The target is the siderophore-interacting protein C-terminal domain-containing protein from Zavarzinia compransoris.

Target sequence: MDVIGPGGGGFTPAAFCLFLGDDAALPAIGRCLEALPAVSRALALIEVDGPEDEQGFATTAAVEIRWLYRRGAAPGTTGLLFDALRAVEFPPGEADIQVWAGLEYEAFRRIRHYLRETRGVPKGRQLVVSYWRRGAEQKSLAAAAVNLGRRLFGG

Starting binder sequence: DEEEEEEEEFDKEFTEFMKELVKADKKGGSSADHKKVFKKMIKKVKNKDMKDHVEQMLSALESQ

In silico complex, binder last:
């Protein structure tokens, strides 16, 4: 209970919602953004191959999306999400924050550590998961990762 | 060295976790199938961070 909180570990809106993910997490992040109440403010850091992969979301919330482009680099080989996260200005006195992240394994390790140890985000105010690992990509593992992402983010 | 051992343990248990998810997907990949995997892995994993990771996912899934 305390790890995720009484409202569950899924989608629980907060005053400031932070989303991180790559192409595999994008559909789930989009569903969360479209479900936010109008009073929420959200920032989404989304890694994709290039500008052609951007998409819009139907939402009434104040949402900022920072698209991060691999520009030919292979998925799971960049520091884009971590670098972008380090640049985020967390508002002072943020007691009401929620983080959701669906990540490749190595990015997960770095980002989870950073959020817990450097930014002090409580375990109950974040759902940061890894559901795929570069180098272990086989058809069945990739399908399992997508299915897991759908389950954890919604659906 | 202790940090390396913990990281190797996490890596091994993460790999095992992913293999169990593949098996569950072959059976149909239902929410119930995933919950069974999470509960199994919570009892099996020794690494505290990996256990915490799976517990977080199970709790999120049960709250839907």
């Amino acid at each position: 209970m305390d790890v995720i909180g009484p409202g569950g570990g899924g989608f629980t809106p907060a005053a400031f919602c932070l989303f991180l993910g790559d192409d595999a997490a994008l559909p789930a992040i989009g569903r969360c953004l479209e479900a936010l109440p109008a009073v929420s403010r959200a920032l989404a850091l989304i890694e994709v191959d290039g500008p052609e992969d951007e998409q819009g979301f139907a939402t009434t919330a104040a949402v900022e999306i920072r698209w991060l482009y691999r520009r030919g680099a292979a998925p799971g080989t960049t520091g884009l999400l971590f670098d972008a996260l380090r640049a985020v200005e967390f508002p002072p006195g943020e007691a009401d924050i929620q983080v959701w992240a669906g990540l490749e394994y190595e990015a997960f390790r770095r980002i989870r550590h950073y959020l817990r140890e450097t930014r002090g985000v409580p375990k109950g105010r974040q759902l940061v998961v890894s559901y795929w690992r570069r180098g272990a990509e086989q058809k069945s593992l990739a399908a399992a990762a997508v299915n897991l992402g759908r389950r954890l983010f919604g659906g | 060295d202790e940090e390396e051992e913990e990281e190797e343990e996490f890596d091994k248990e993460f790999t095992e976790f992913m293999k169990e998810l593949v098996k569950a997907d072959k059976k149909g990949g239902s929410s119930a199938d995933h919950k069974k995997v999470f509960k199994k892995m919570i009892k099996k994993v020794k690494n505290k961070d990996m256990k915490d990771h799976v517990e977080q996912m199970l709790s999120a899934l049960e709250s839907q």

All structures and effects on binding are computed, with each design judged by a model's rating of its interface, and nothing is measured.

The first design, F10I+F14Y+H34N, is a poorer predicted binder than the starting sequence, which serves as the current lead. The swaps remove an aromatic ring and add a hydroxyl in the binder's first helix, and put an amide in its second. The model cannot place either sequence reliably on the target, so no contacts explain the difference.

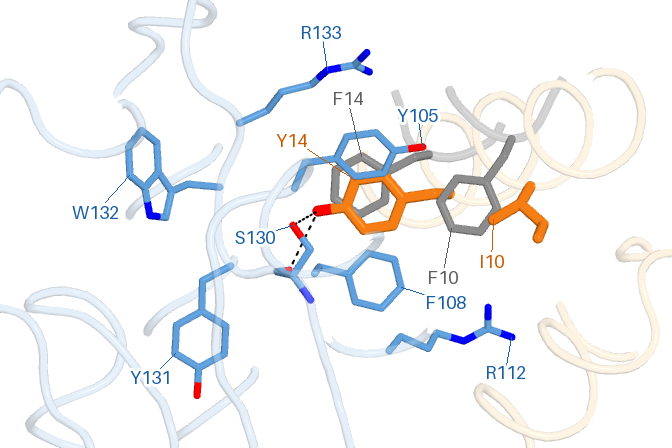
F14Y and F10I are shown near target Tyr105, Phe108 and Ser130, with old side chains in gray, new ones in orange and target residues in blue. Dashes in these pictures mark polar contacts in a single prediction; the discussion ignores those that don't recur across predictions.

For F10W+M57L, the predicted effect is negative. A larger ring enters the first helix and a branched side chain replaces flexible methionine in the third. Both positions stay hydrophobic, and the binding mode stays unresolved.

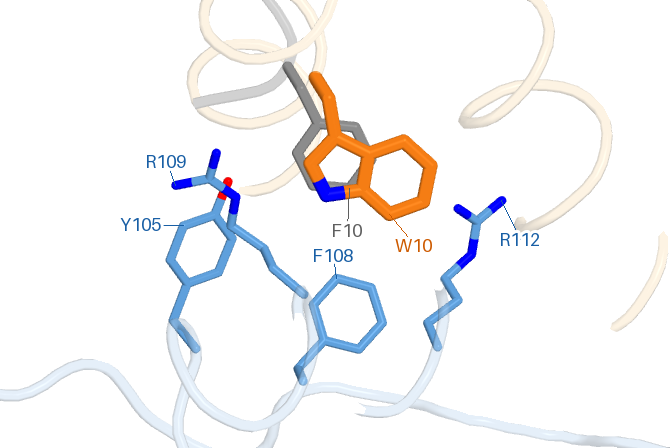
F10W is shown with target Tyr105, Phe108, Arg109 and Arg112.

E7T+E55P+L61V is inferior by the score. Proline interrupts helical hydrogen bonding, and threonine and valine are weaker helix formers than the residues they replace. The first and third helices may suffer, though there is no dependable complex to check this against.

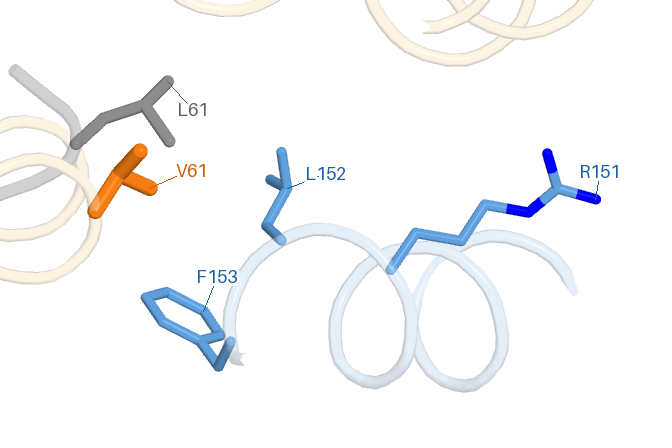
L61V is shown with target Arg151, Leu152 and Phe153.

Q56F+A60K+L61M also gives a poorer predicted binder. It adds a ring, a positive charge and a more flexible side chain to the third helix, without settling the binder on the target.

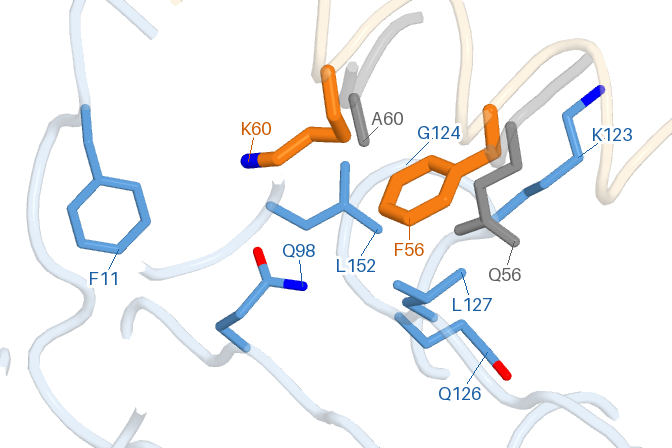
Q56F and A60K are shown with target Lys123, Gln126, Leu127 and Leu152.

D49E leaves the score essentially unchanged. The acidic side chain in the third helix grows by one methylene, the placement remains uncertain, and the starting sequence is still the current lead.

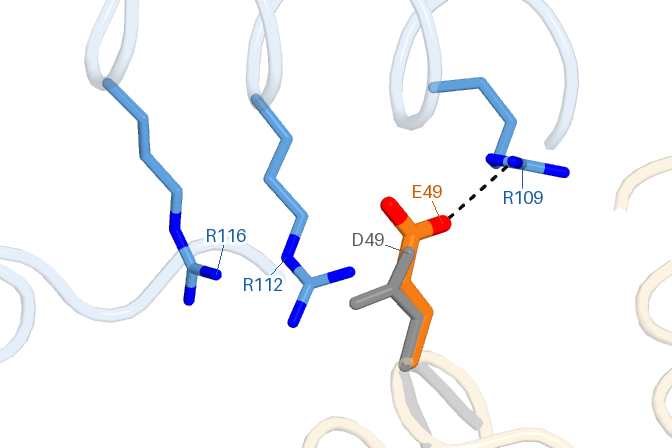
D49E is shown with target Arg109, Arg112 and Arg116.

The predicted effect of F38Y+S59K is negative. The second helix gains a ring hydroxyl and the third a positive charge, but no trustworthy interface shows which matters.

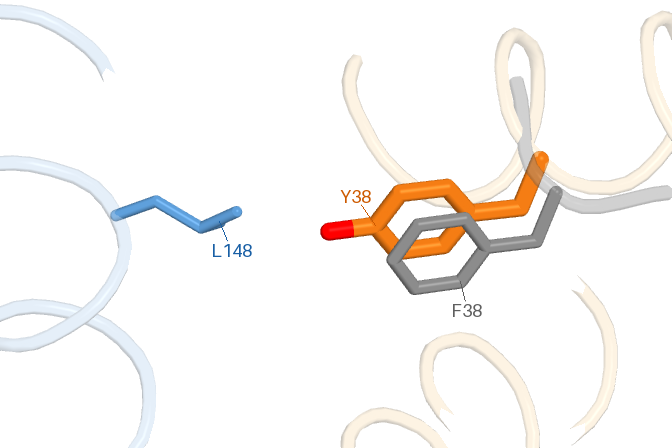
F38Y is shown with target Leu148.

With H53V+A60M, the design is inferior by the score. Both swaps make the third helix more hydrophobic, yet the model still finds no definite site for the binder.

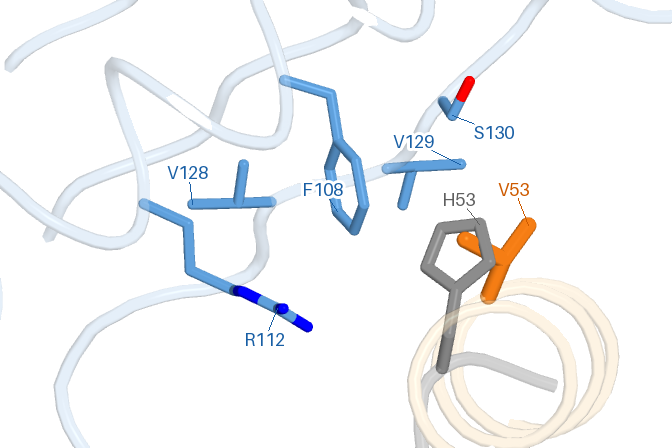
H53V is shown with target Phe108, Arg112, Val129 and Ser130.

F10L+F14Q+Q64N is a poorer predicted binder. It removes two rings from the first helix and shortens the C-terminal side chain. Lost aromatic surface is a possible cause, but the docking is too uncertain to say.

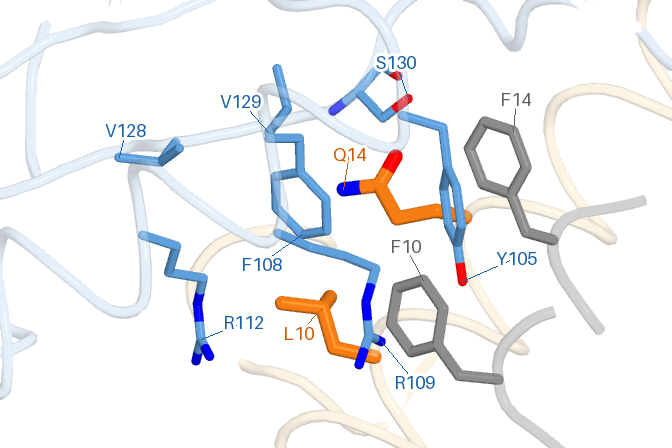
F14Q and F10L are shown with target Tyr105, Phe108, Val129 and Ser130.

D25F+H34Y is a far better predicted binder and becomes the current lead. Where no contacts could be assigned before, the binder now has a well-defined position. Its Phe25, in the first helix, lies against target Ser140, Ala143, Ala144 and Asn147. Its Tyr34, in the second, hydrogen-bonds to target Asn147 and rests against that residue, Leu148 and Arg151.

Both rings thus meet the same target helix. The small alanines there probably leave room for a flat, nonpolar ring and offer little to an aspartate, while tyrosine can supply both surface and a polar bond. The swaps arrive together, so their shares of the gain are unknown.

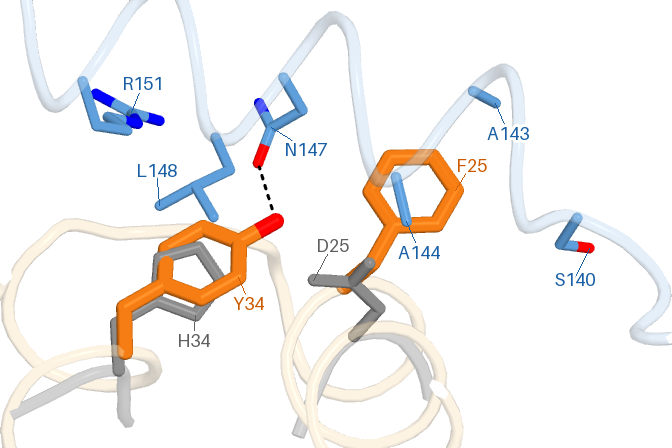
D25F and H34Y are shown with target Ala143, Ala144, Asn147, Leu148 and Arg151.

On this new background, D49E has no appreciable predicted effect. Binder Asp49 only grazes target Arg112, whereas the longer Glu49 forms salt bridges with Arg109 and Arg112. Binder Ser63 also gains contact with target Gly8. Exposed ion pairs may barely repay the cost of shedding water and fixing flexible side chains. The swap is not kept.

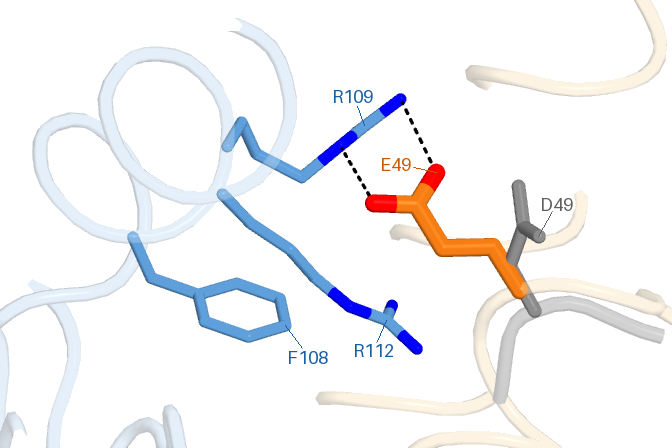
D49E is shown with target Phe108, Arg109 and Arg112.

F17W+Y34M+A60E is far inferior by the score, and the binder loses its defined placement. Met34 has neither the ring nor the hydroxyl with which Tyr34 engages target Asn147, Leu148 and Arg151. In the current lead, Phe17 has only marginal contact with target Ser130, as does Ala60 with Leu127 and Leu152. Losing the tyrosine is a plausible cause, but so is the bulk of Trp17 or the charge of Glu60 near those leucines.

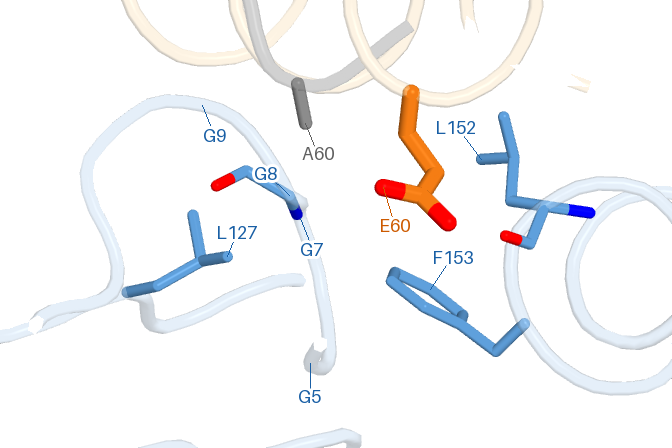
A60E is shown with target Gly8, Leu127, Leu152 and Phe153.

V22Y has a negative predicted effect. Val22, in the binder's first helix, sits against target Ser140 and Leu141. Tyrosine keeps Ser140 and adds a hydrogen bond to it, but gives up Leu141. Nearby, binder Met18 loses target Arg133, Ala136 and Leu141 while gaining Tyr131. The large ring appears to disturb a nonpolar fit that is worth more than the new bond.

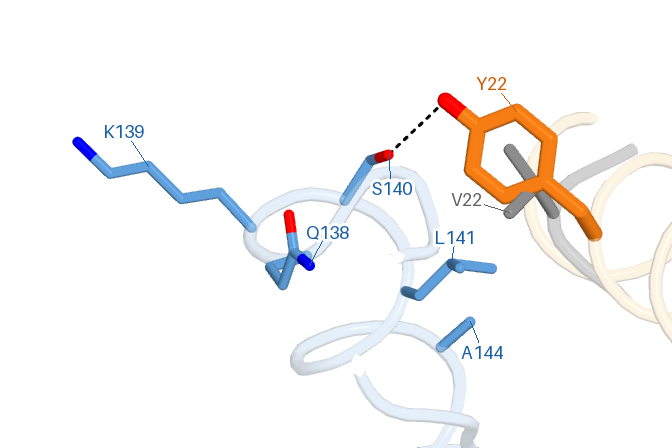
V22Y is shown with target Ser140, Leu141 and Ala144.

The K19G+D49N+D52E design is a poorer predicted binder, and its position on the target becomes uncertain. In the current lead, binder Lys19 and Asp49 only brush target Gln138 and Arg112, respectively, but Asp52 forms salt bridges with Arg112, Arg116 and Lys123. Glu52 keeps the charge at a different reach, Asn49 removes a charge, and Gly19 may loosen the first helix. Any of these could contribute.

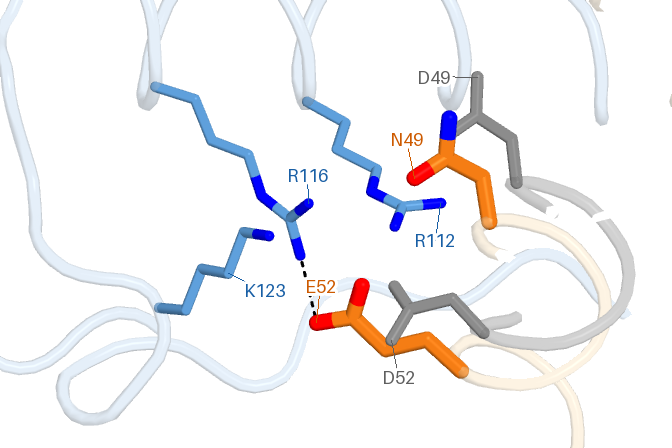
D52E and D49N are shown with target Arg112, Arg116 and Lys123.

By the score, G29A is inferior to the current lead. This residue lies in the loop between the binder's first two helices, and its backbone hydrogen-bonds to target Arg151 both before and after the swap. The contacts therefore do not explain the loss. The turn may need a backbone shape that glycine adopts more easily.

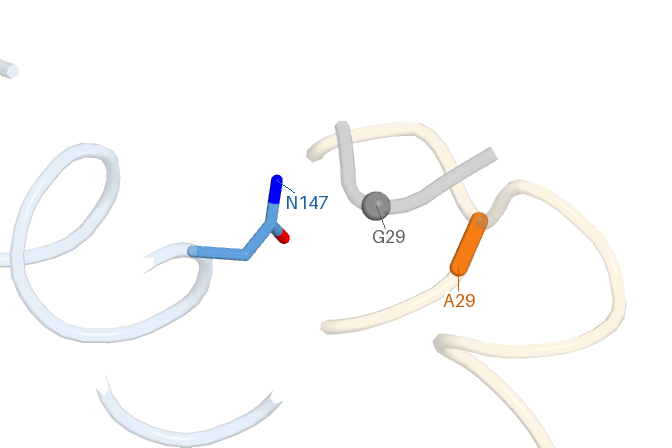
G29A is shown with target Asn147.

For G29Q+Q64A, the predicted effect is strongly negative, and no reliable complex remains. Alanine cannot make the side-chain hydrogen bonds that binder Gln64 forms with the backbone of target Arg151 and Leu152. Replacing Gly29 may again strain the loop that meets Arg151, so both swaps put contacts with this end of the target helix at risk.

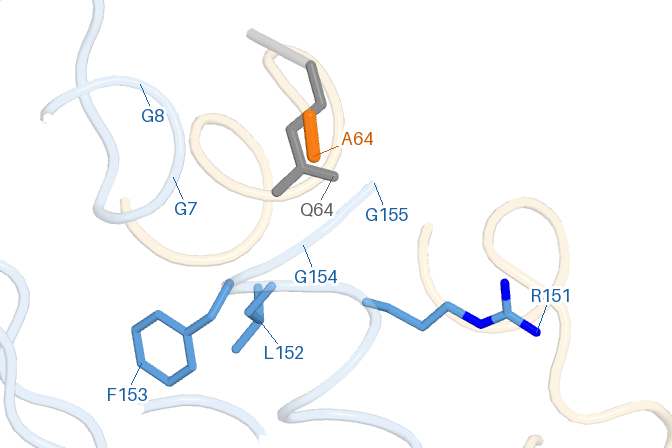
Q64A is shown with target Arg151, Leu152, Phe153 and Gly154.

E7K+F10Y makes a much poorer predicted binder, which the model can no longer position with confidence. Binder Glu7 forms a salt bridge with target Arg109, and lysine would bring a like charge to that arginine. Binder Phe10 nestles against target Tyr105, Phe108 and Arg109, where an added hydroxyl may be hard to accommodate. Repulsion is an appealing explanation, but neither swap is tested alone.

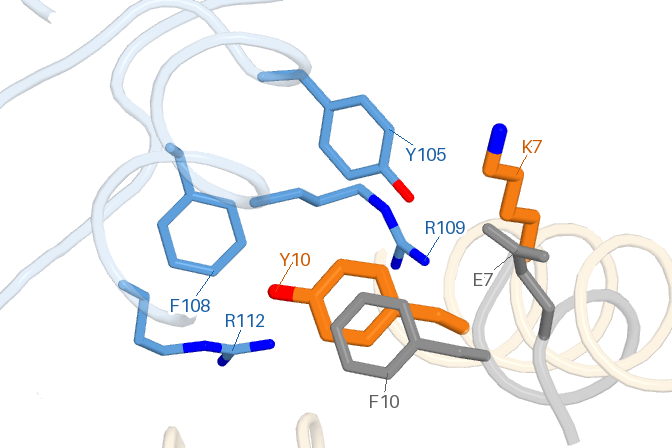
F10Y and E7K are shown with target Tyr105, Phe108 and Arg109.

D49E+H53Y+Q56D is superior by the score, and all three swaps in the third helix pass into the current lead. Glu49 again turns a glancing contact into salt bridges with target Arg109 and Arg112. Like the histidine before it, Tyr53 contacts target Phe108 and Val129 and hydrogen-bonds to the backbone of Ser130, but it leans on Arg112 in place of Ser130. Asp56 trades glutamine's hydrogen bond to the target Gln126 backbone for salt bridges with Arg112 and Lys123.

Elsewhere, the backbone of binder Asp52 gains a hydrogen bond to target Lys123, while Asp11 loses its bond to target Tyr105 and Met18 loses target Trp132 and Arg133. Added negative charge plausibly suits this basic patch. Because D49E alone is neutral, the gain probably depends on one or both of the other swaps.

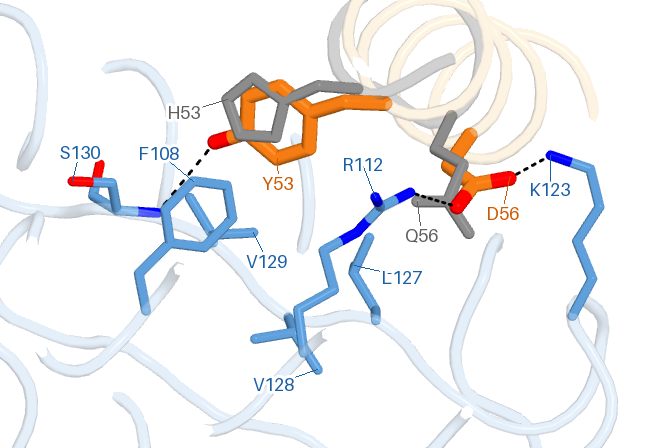
H53Y and Q56D are shown with target Phe108, Arg112, Lys123, Val129 and Ser130.

L21I+F38I+E49W has a large negative predicted effect. Binder Ile21 preserves leucine's contact with target Leu148, but Ile38 no longer reaches it consistently as Phe38 does. Trp49 gives up the salt bridges to target Arg109 and Arg112, leaving a hydrogen bond from its backbone to Arg112. Binder Asp52 loses its backbone bond to target Lys123, although Glu55 pairs with that lysine and Asp11 regains target Tyr105. The loss probably reflects thinner nonpolar contact, a poorer charge match, or both.

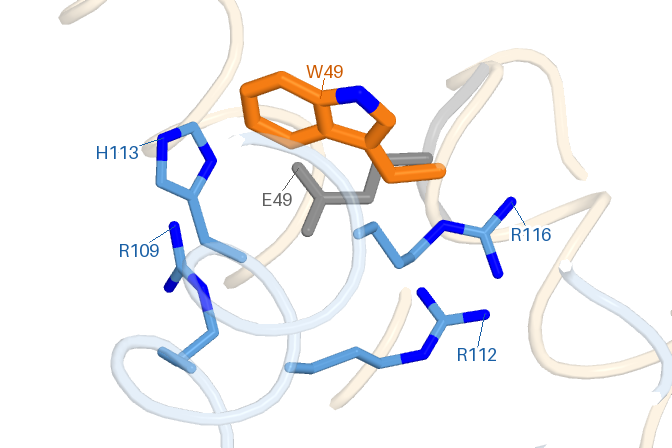
E49W is shown with target Arg109, Arg112 and Arg116.

F14Y yields a better predicted binder and is kept. The ring in the binder's first helix still lies against target Tyr105 and Ser130, and the new hydroxyl hydrogen-bonds to Ser130. Binder Tyr53 loses its contact with target Arg112. The swap likely helps by adding a polar bond while preserving the ring's fit. It also appears in the unfavorable first design, but there it comes with two other swaps, on a binder with no settled position.

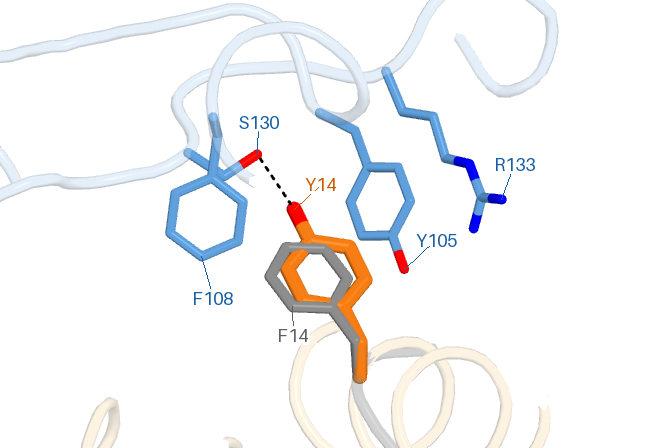
F14Y is shown with target Tyr105, Phe108, Ser130 and Arg133.

The best design overall is F14Y+D25F+H34Y+D49E+H53Y+Q56D, a far better predicted binder than the starting sequence, with a confidently modelled interface.

Final binder sequence: DEEEEEEEEFDKEYTEFMKELVKAFKKGGSSADYKKVFKKMIKKVKNKEMKDYVEDMLSALESQ

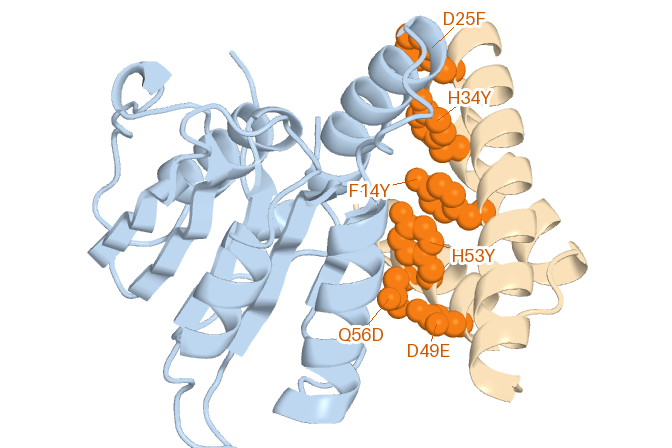
The whole final complex is shown with the target in pale blue, the binder in pale orange and the side chains that differ from the start as orange spheres.

The predictions favor a binder that covers the target helix running from Ser140 to Leu152 with aromatic and nonpolar side chains. Binder Phe25 lies over target Ala143 and Ala144, and Tyr34 bonds to Asn147, a pair of swaps that together first give a defined complex. Binder Met18 and a compact Val22 cover target Leu141, Leu21 and Phe38 cover Leu148, and Met57 and Leu61 cover Leu152. The binder's Gly29 backbone and Gln64 side chain add hydrogen bonds at target Arg151.

Around target Tyr105, Phe108 and the strand bearing Val129 and Ser130, the modelled preference is for rings: phenylalanine at binder position 10 and tyrosine at 14 and 53, where it also hydrogen-bonds to Ser130. The target's basic residues are matched by acids, with binder Glu7 and Glu49 facing Arg109, Glu49 also reaching Arg112, Asp52 and Asp56 facing Arg112, Arg116 and Lys123, and Asp11 facing Arg133. Extra salt bridges do not guarantee a gain, as D49E alone shows.

Single swaps argue against a bulky ring at binder position 22 and against replacing Gly29. With less certainty, since the evidence comes from combined swaps, the predictions also disfavor removing the rings at 34 and 38, altering Phe10 or Asp52, trimming Gln64, and reversing or removing the negative charges that face the target's arginines.